# Side chains at the interface: a minibinder for an ArsR-type protein

Our target is an HTH arsR-type domain-containing protein from Verrucomicrobiota, possibly a single domain of the full protein. The site we are looking at is a largely hydrophobic surface, formed by helices and loops from both ends of the chain, with charged residues at its rim.

Here is the target: MTSITTDRRVEIIKALAHPVRLEIAQSLADGPRCVSDFVEKFGCDMSTVSKHLTLMRKAGWVSCEKKGLQVYYQLSCECLPTFLRCIESIGEDTSACDC

And here is our starting minibinder, 75 residues long: PSPIAVAVELLNEVADLLAAGDVKGMRRKTRRRARELLSSPEEARRFARYFIRFLMPVMPKFMPEQAAAAEANHQ

This is the structural model for those sequences.
Amino acid sequence: MTSITTDRRVEIIKALAHPVRLEIAQSLADGPRCVSDFVEKFGCDMSTVSKHLTLMRKAGWVSCEKKGLQVYYQLSCECLPTFLRCIESIGEDTSACDC
Amino acid sequence: PSPIAVAVELLNEVADLLAAGDVKGMRRKTRRRARELLSSPEEARRFARYFIRFLMPVMPKFMPEQAAAAEANHQ
């Protein structure tokens, strides 16, 4: 029997509990992206983006795949896209968010 | 507050509850916090429902005993 420690569970949730990391997740909901895409999007340096992606990868929210000279990231959690769409609907027509 | 800020606050609330071992009240406390953060009660209810629905599938993957304990076995 395997169980996840309380510290691990907190780490998993905390890896998503950041504005930039949630925006990274929102971008990945539309398809795989590489680090340079996020550098361009957020205007922050590569090391900062890589640290965010590493935290999310270690927590299991994203995975990566090397394709040629670039490393592409994608979402690992099937439930995350639905949640992200709900976030985007806050303050808009709330009738559009009725699953 | 912005939709992202609301989500961050609720995720931190969940993390704090997990760190404190307070899993049984998580649904109720999350709903209460959403009502505090969102101006519309209707918006707060919808967002809290989706937020809890998101946690349930993810949480069984990472916290199976909490998913079982959170289920209402009342028939």
């Amino acid at each position: 029997m395997t169980s996840i420690t309380t510290d691990r569970r907190v780490e998993i949730i905390k890896a998503l509990a950041h504005p930039v990391r949630l925006e990274i997740a929102q971008s990945l909901a539309d398809g795989p992206r590489c680090v340079s895409d996020f550098v361009e999007k957020f205007g922050c340096d590569m090391s900062t983006v890589s640290k965010h992606l590493t935290l999310m990868r270690k927590a299991g929210w994203v995975s990566c795949e090397k394709k040629g000279l670039q490393v592409y990231y994608q979402l690992s959690c099937e439930c995350l896209p639905t949640f992200l769409r709900c976030i985007e609907s806050i303050g808009e027509d709330t009738s559009a968010c009725d699953c | 507050p912005s939709p992202i800020a609301v989500a961050v606050e609720l995720l931190n609330e969940v993390a704090d509850l997990l760190a404190a071992g307070d899993v049984k009240g998580m649904r109720r406390k999350t709903r209460r916090r959403a009502r505090e953060l969102l101006s519309s009660p209707e918006e707060a209810r919808r967002f809290a429902r989706y937020f809890i629905r998101f946690l349930m599938p993810v949480m069984p993957k990472f916290m199976p005993e909490q998913a079982a304990a959170a289920e209402a076995n009342h028939q």

The binder presents two main helices. Helix 1 lies across the target's I13, L16, A17 and L22, while helix 3 meets the target's W61, F83, I87 and I90. All the structures and binding effects we discuss are computed estimates that would need confirming by experiment. We compare each mutant with the baseline, the best design so far, and mutations are always in the binder.

## E43W and R53V

For this binder, E43W with R53V is predicted to be binding-neutral. Both sit in helix 3. E43 hydrogen-bonds to the backbone of target G91, whereas tryptophan rests against target S89, perhaps an even trade. Position 53 has no consistent partner as either arginine or valine. We keep the starting design as the baseline.

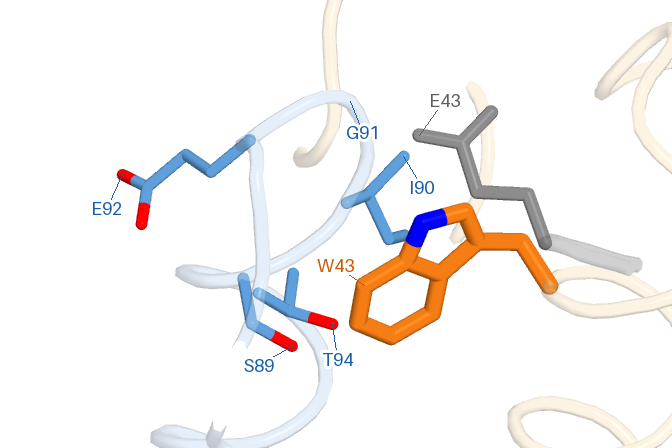
E43W near target S89, I90 and G91, with the old side chain in gray, the new one in orange and target residues in blue. Each close-up shows one of several predicted models, with close polar atoms joined by dashes; the text follows the consensus of the predictions, so the two can differ.

## L11F and Q66E

In the predictions, L11F with Q66E appears to boost binding greatly. In helix 1, L11 touches target I13, L16, A17 and L22. Phenylalanine keeps these partners and also reaches target F83, so its ring plausibly fills the hydrophobic space more completely. In helix 4, Q66 has no regular partner, but glutamate forms a salt bridge with target R9. Elsewhere, binder R46 engages target I90, and binder Y50 meets F83. This comparison cannot divide the credit, and both mutations enter the baseline.

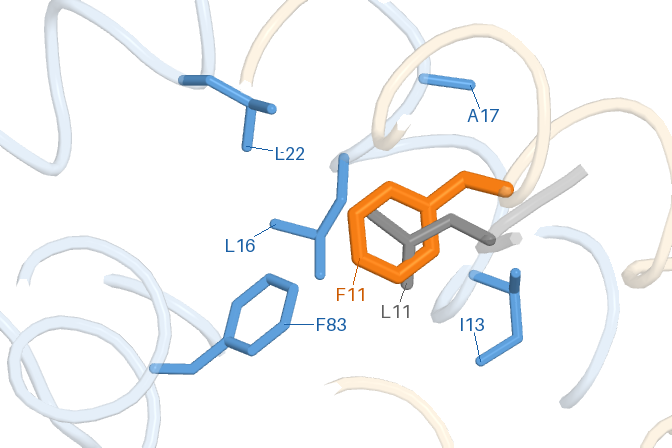
L11F among target I13, L16, A17, L22 and F83.

## F54L and E65H

Predicted affinity following F54L and E65H turns out lower. F54, in helix 3, nestles among target L16, W61, C79, L80 and F83. Leucine is still hydrophobic but no longer reaches L16, while histidine at 65 loses a faint contact with target T5. The binder also shifts, and its A15 leaves target I13 and K14. Looser packing is a reasonable explanation, though either mutation could contribute. We keep neither.

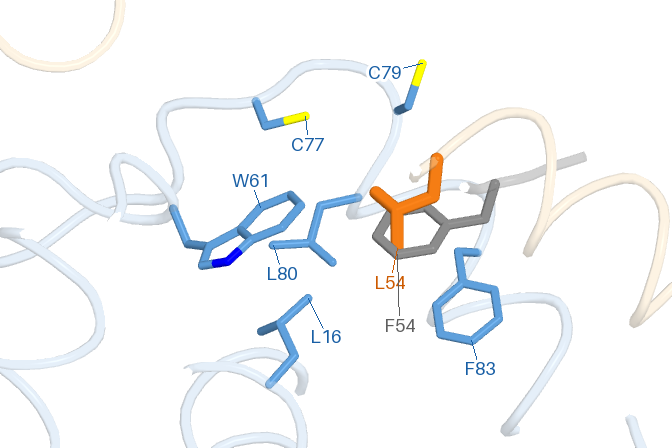
F54L beside target L16, W61, C79, L80 and F83.

## A15W and L18Y

For this binder, A15W with L18Y is expected to hinder binding severely. Both put large rings on helix 1. Tryptophan retains alanine's contacts with target I13 and K14 and adds V10, and tyrosine touches I13 just as leucine does. Across the interface, binder R46 and Y50 lose packing against target I90 and I87, respectively. The added bulk may disturb how helix 3 sits. The baseline stands.

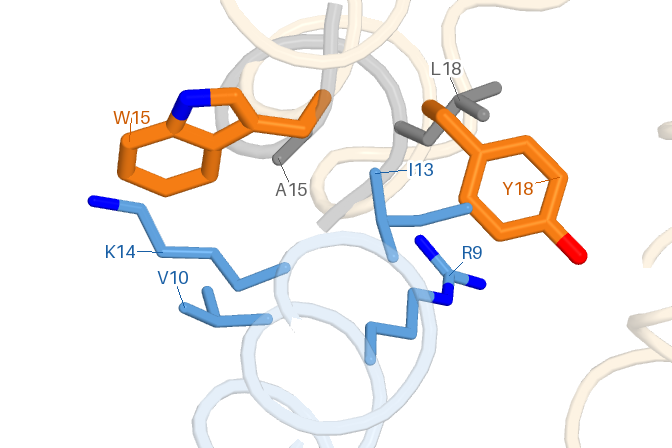
A15W and L18Y with target R9, V10, I13 and K14.

## F11E and E66L

As modelled, F11E with E66L appears to compromise binding badly. The mutant cannot be placed reliably on the target, so we reason from the old contacts. Glutamate would bring a charge into the hydrophobic pocket that F11 occupies, and leucine at 66 cannot form a salt bridge with target R9. Either could be costly, and neither goes forward.

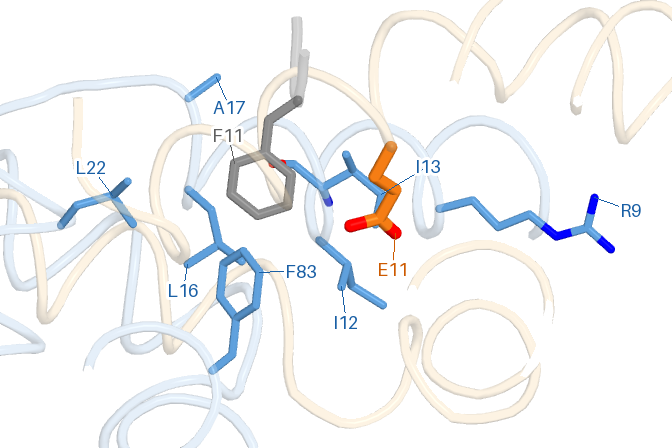
F11E laid onto the earlier design's pose, among target I13, L16, A17, L22 and F83.

## N12M and E66R

Computed affinity following N12M and E66R turns out far lower. In the baseline, N12 of helix 1 hydrogen-bonds to target K14 and touches A17. Methionine lacks the amide for that bond, and arginine at 66 would face target R9 with a like charge. With no dependable structure for this complex, both explanations remain inferences. We stay with the baseline.

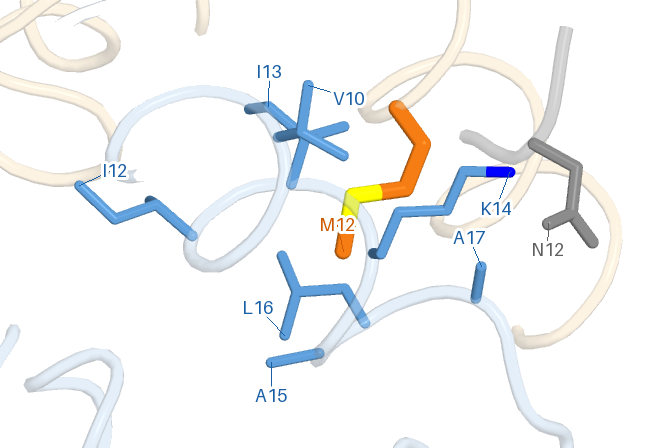
N12M superimposed on the earlier design's pose, near target I13, K14 and A17.

## V8H and D16I

For this binder, V8H with D16I is predicted to hinder binding greatly. V8, in helix 1, fits against target A17, H18, P19 and L22, while D16 only grazes target V10. A larger, more polar histidine may suit valine's niche poorly, but the mutant's placement is too uncertain to tell us. Both mutations are set aside.

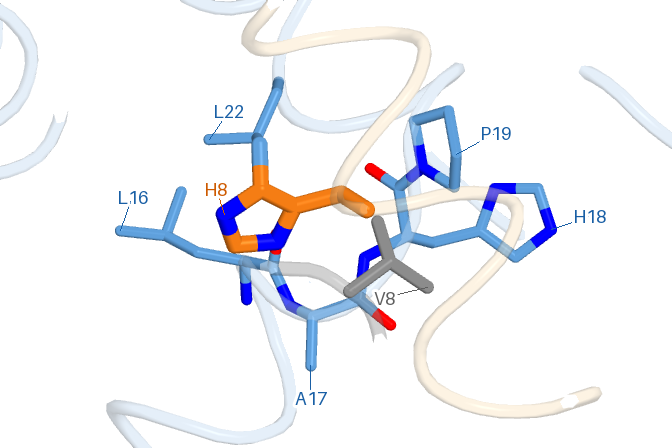
V8H beside target A17, H18, P19 and L22.

## F51Y and F54D

In the calculations, F51Y with F54D appears to compromise binding severely. Both original rings extend from helix 3 to target F83, and F54 also covers the patch around target W61. No trustworthy bound arrangement emerges for the mutant. Burying aspartate's charge is a likely penalty, although the new hydroxyl at 51 may matter too. We retain both phenylalanines.

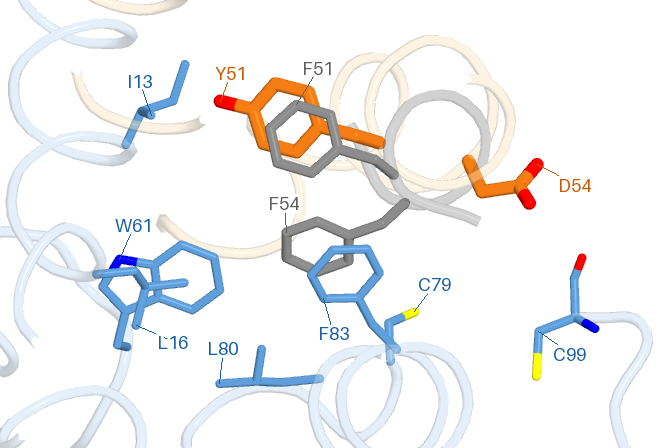
F51Y and F54D with target L16, W61, C79, L80 and F83.

## F11S and N12T

Modelled affinity following F11S and N12T turns out much lower. Of the pocket that F11 fills, little serine reaches only target A17. Threonine at 12 loses the hydrogen bond to target K14 and merely brushes A17. Helix 1 thus gives up hydrophobic and polar contacts together, which probably explains the drop. The baseline is unchanged.

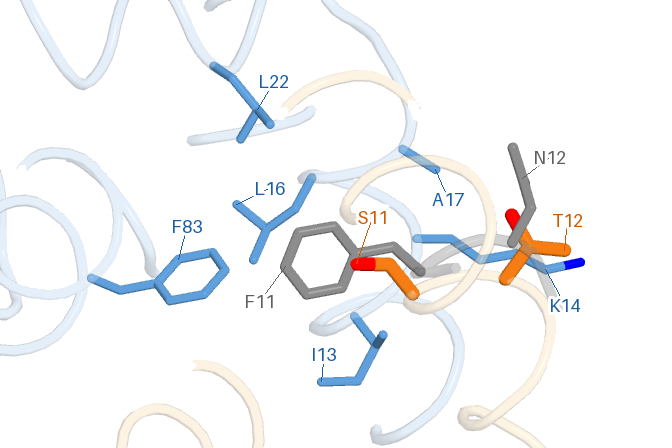
F11S and N12T near target I13, K14, A17 and F83.

## N12Y and L18E

For this binder, N12Y with L18E is computed to hinder binding sharply. A bulky ring replaces the amide that bonds to target K14, and a carboxylate replaces the leucine lying against target I13. Both look like chemical mismatches, but we have no reliable model of the new contacts. Neither is kept.

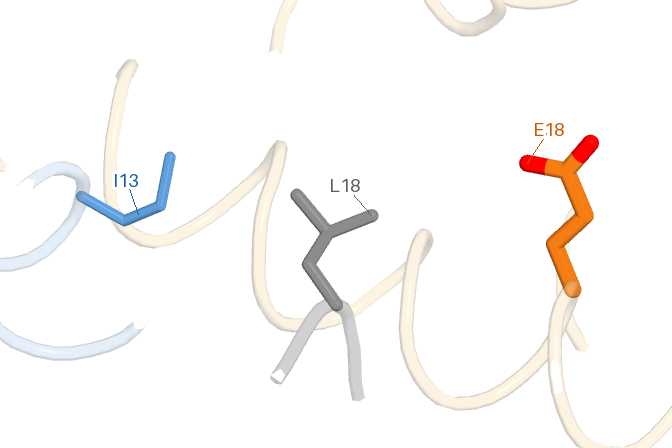
L18E laid onto the earlier design's pose, beside target I13.

## A20E and R53S

By prediction, A20E with R53S appears to be neutral. A20, in helix 1, has no lasting target contact, and glutamate there just skims target R9. Serine at 53 gives up arginine's hydrogen bond to the backbone of target C97 and its contact with D98. Those may be dispensable, or offset by new packing, such as binder Y50 against target C99. The baseline stays.

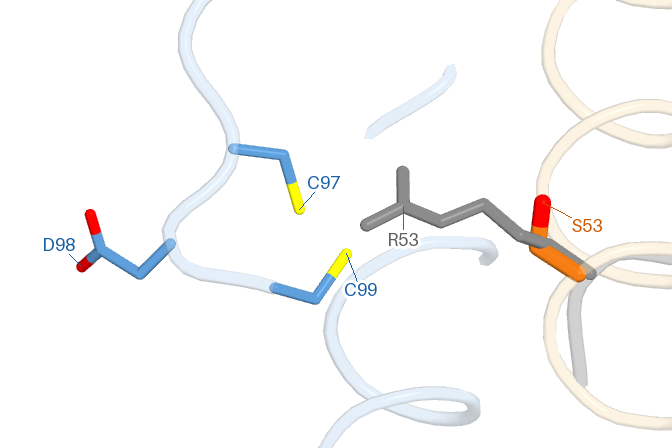
R53S alongside target C97, D98 and C99.

## F11Y and K61G

Expected affinity following F11Y and K61G turns out far lower. Tyrosine adds only a hydroxyl, but that group may find no partner in the hydrophobic pocket around F11. K61 makes just a glancing contact with target S76, though glycine could loosen the binder loop it belongs to. The complex is too uncertain to separate these ideas, and we keep neither mutation.

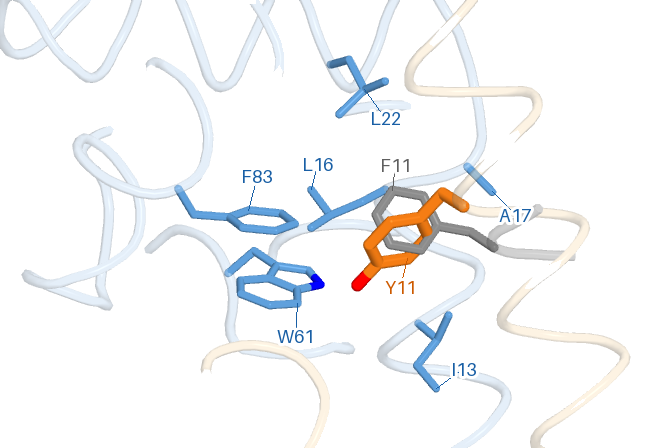
F11Y among target I13, L16, L22, W61 and F83.

## F11M and R46D

For this binder, F11M with R46D is predicted to hinder binding heavily. Methionine reaches the same target residues as phenylalanine, although with a flexible chain in place of a flat ring. In helix 3, R46 hydrogen-bonds to the backbone of target I90 and E92 and forms a salt bridge with D93. Aspartate loses all of this, and that acidic stretch may repel it. Either mutation could be responsible, and both are dropped.

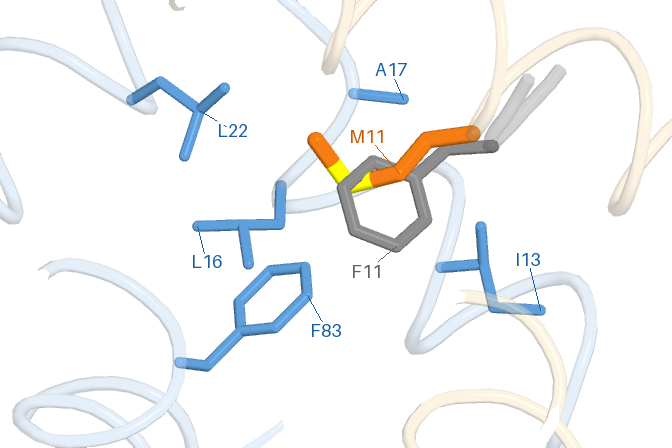
F11M with target I13, L16, A17, L22 and F83.

## A20G

In the modelling, A20G appears to boost binding. Neither alanine nor glycine at this spot, near the end of helix 1, holds on to the target. Elsewhere, binder R46 moves a hydrogen bond from the backbone of target I90 to that of T94, and binder Y50 gains a bond to the backbone of target C97 and contact with C99. Binder E66 loses its salt bridge with target R9. Glycine may let the helix end adjust, but the contacts give no direct explanation. A20G joins L11F and Q66E in the baseline.

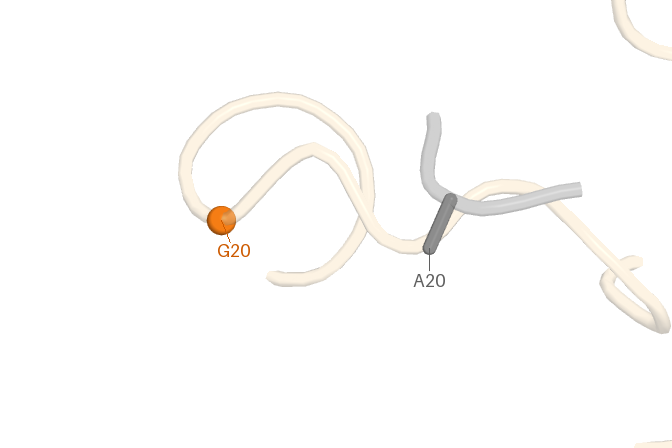
A20G with the old binder laid onto the new pose and no target residue close enough to draw.

## F11L

Predicted affinity following F11L turns out far lower. Here position 11 changes alone, back to its original residue. Leucine still touches target I13, L16, A17 and L22 but falls short of F83, and binder A7 loses F83 as well. This supports the idea that the ring matters by spanning the pocket, and suggests that L11F contributes much of the gain it shares with Q66E. We keep F11.

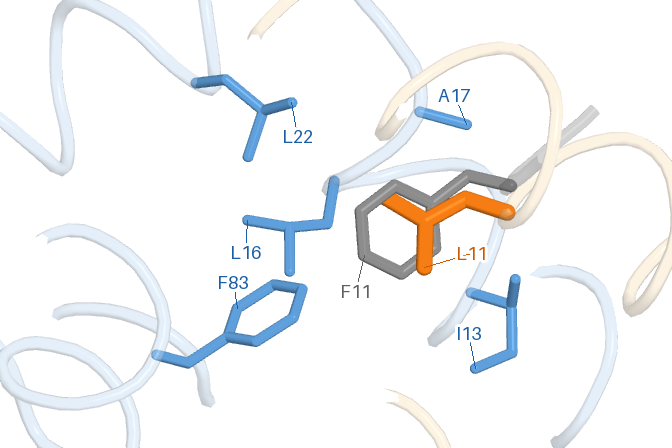
F11L amid target I13, L16, A17, L22 and F83.

## P3K and V14L

For this binder, P3K with V14L is expected to be binding-neutral. At the start of helix 1, lysine retains proline's contacts with target I87 and E88, then reaches I90 and bonds to its backbone. Leucine at 14 touches target I13, as valine does. Binder Y50 loses its hydrogen bond to target C97, so gains and losses may cancel. We leave the baseline alone.

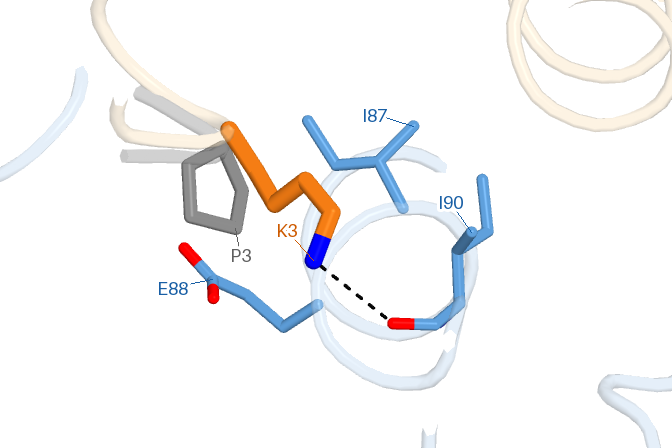
P3K next to target I87, E88 and I90.

## V8M and F47L

As computed, V8M with F47L appears to compromise binding greatly. Methionine keeps valine's partners, target A17, H18 and P19. In helix 3, leucine at 47 holds target I90 but loses I87. Binder I4, A7 and F11 also lose target P19, F83 and L22, respectively. A longer side chain at 8, a smaller one at 47, or both may unsettle the central packing. Neither goes forward.

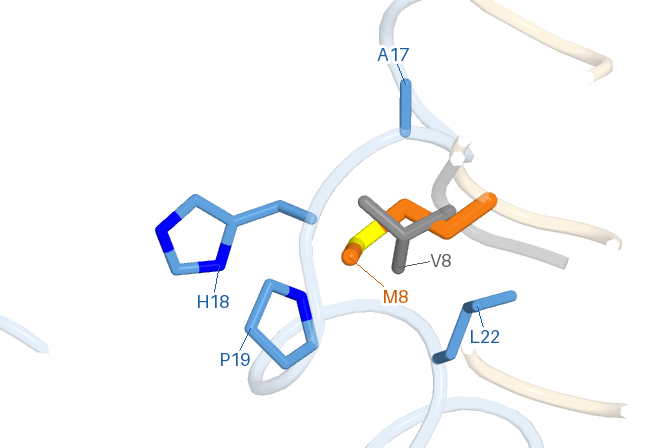
V8M near target A17, H18, P19 and L22.

## F11W and M59Y

Modelled affinity following F11W and M59Y turns out much lower. Tryptophan may be too large for the pocket that accommodates phenylalanine. M59, in a binder loop, lightly touches target I12 and I13, and a rigid tyrosine could also be awkward there. Without a credible bound structure, we cannot say which matters. The baseline holds.

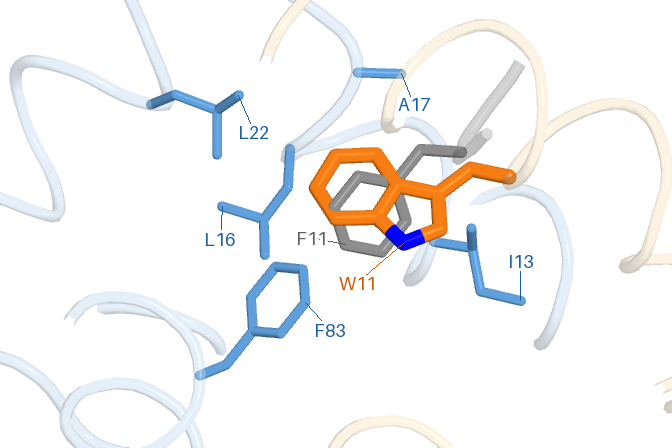
F11W among target I13, L16, A17, L22 and F83.

## E42R

For this binder, E42R is predicted to be binding-neutral. This helix 3 position has no regular target partner with either charge, which probably explains its tolerance. Binder N12 gains a hydrogen bond to target K14, while binder R46 and Y50 lose theirs to target T94 and C97. We keep E42.

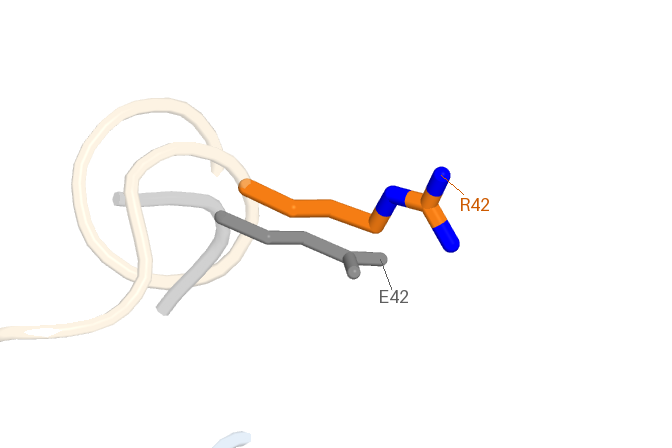
E42R, with no target residue near enough to be shown.

## What this target wants from a binder

Our best design carries L11F, A20G and Q66E. It is predicted to bind far better than the starting design, and its interface is modelled with confidence.

Here is its sequence: PSPIAVAVELFNEVADLLAGGDVKGMRRKTRRRARELLSSPEEARRFARYFIRFLMPVMPKFMPEEAAAAEANHQ

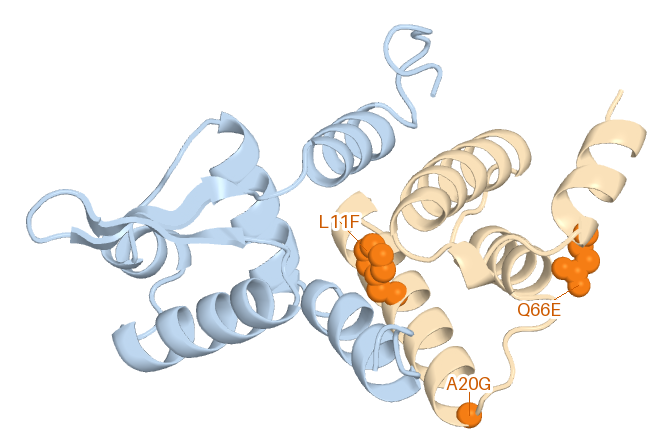
The whole final complex, with the target in pale blue, the binder in pale orange and the side chains that differ from the start as orange spheres.

Above all, the predictions favor phenylalanine at binder position 11, reaching from target I13 and L22 across to F83. Leucine is much poorer there. Glutamate, serine, tyrosine, methionine and tryptophan also fare badly, though each comes with a second mutation.

Around that ring, the favored helix 1 has compact hydrophobic residues, V8, A15 and L18, along with the small polar N12. Helix 3 supplies the aromatic F47, Y50, F51 and F54 for the target's surface from W61 to I90, and R46 for the loop beyond. Support for these comes from contacts and paired mutations, so their individual weights are uncertain. Glycine is favored at 20, apparently indirectly, while the separate value of E66 is unresolved.

The substitutions tried at binder positions 3, 14, 42, 43 and 53 leave predicted binding about the same. What the predictions suggest avoiding is charge in the hydrophobic center, smaller replacements for its aromatic rings, an acid at 46, and bulky rings where helix 1 already lies close to the target.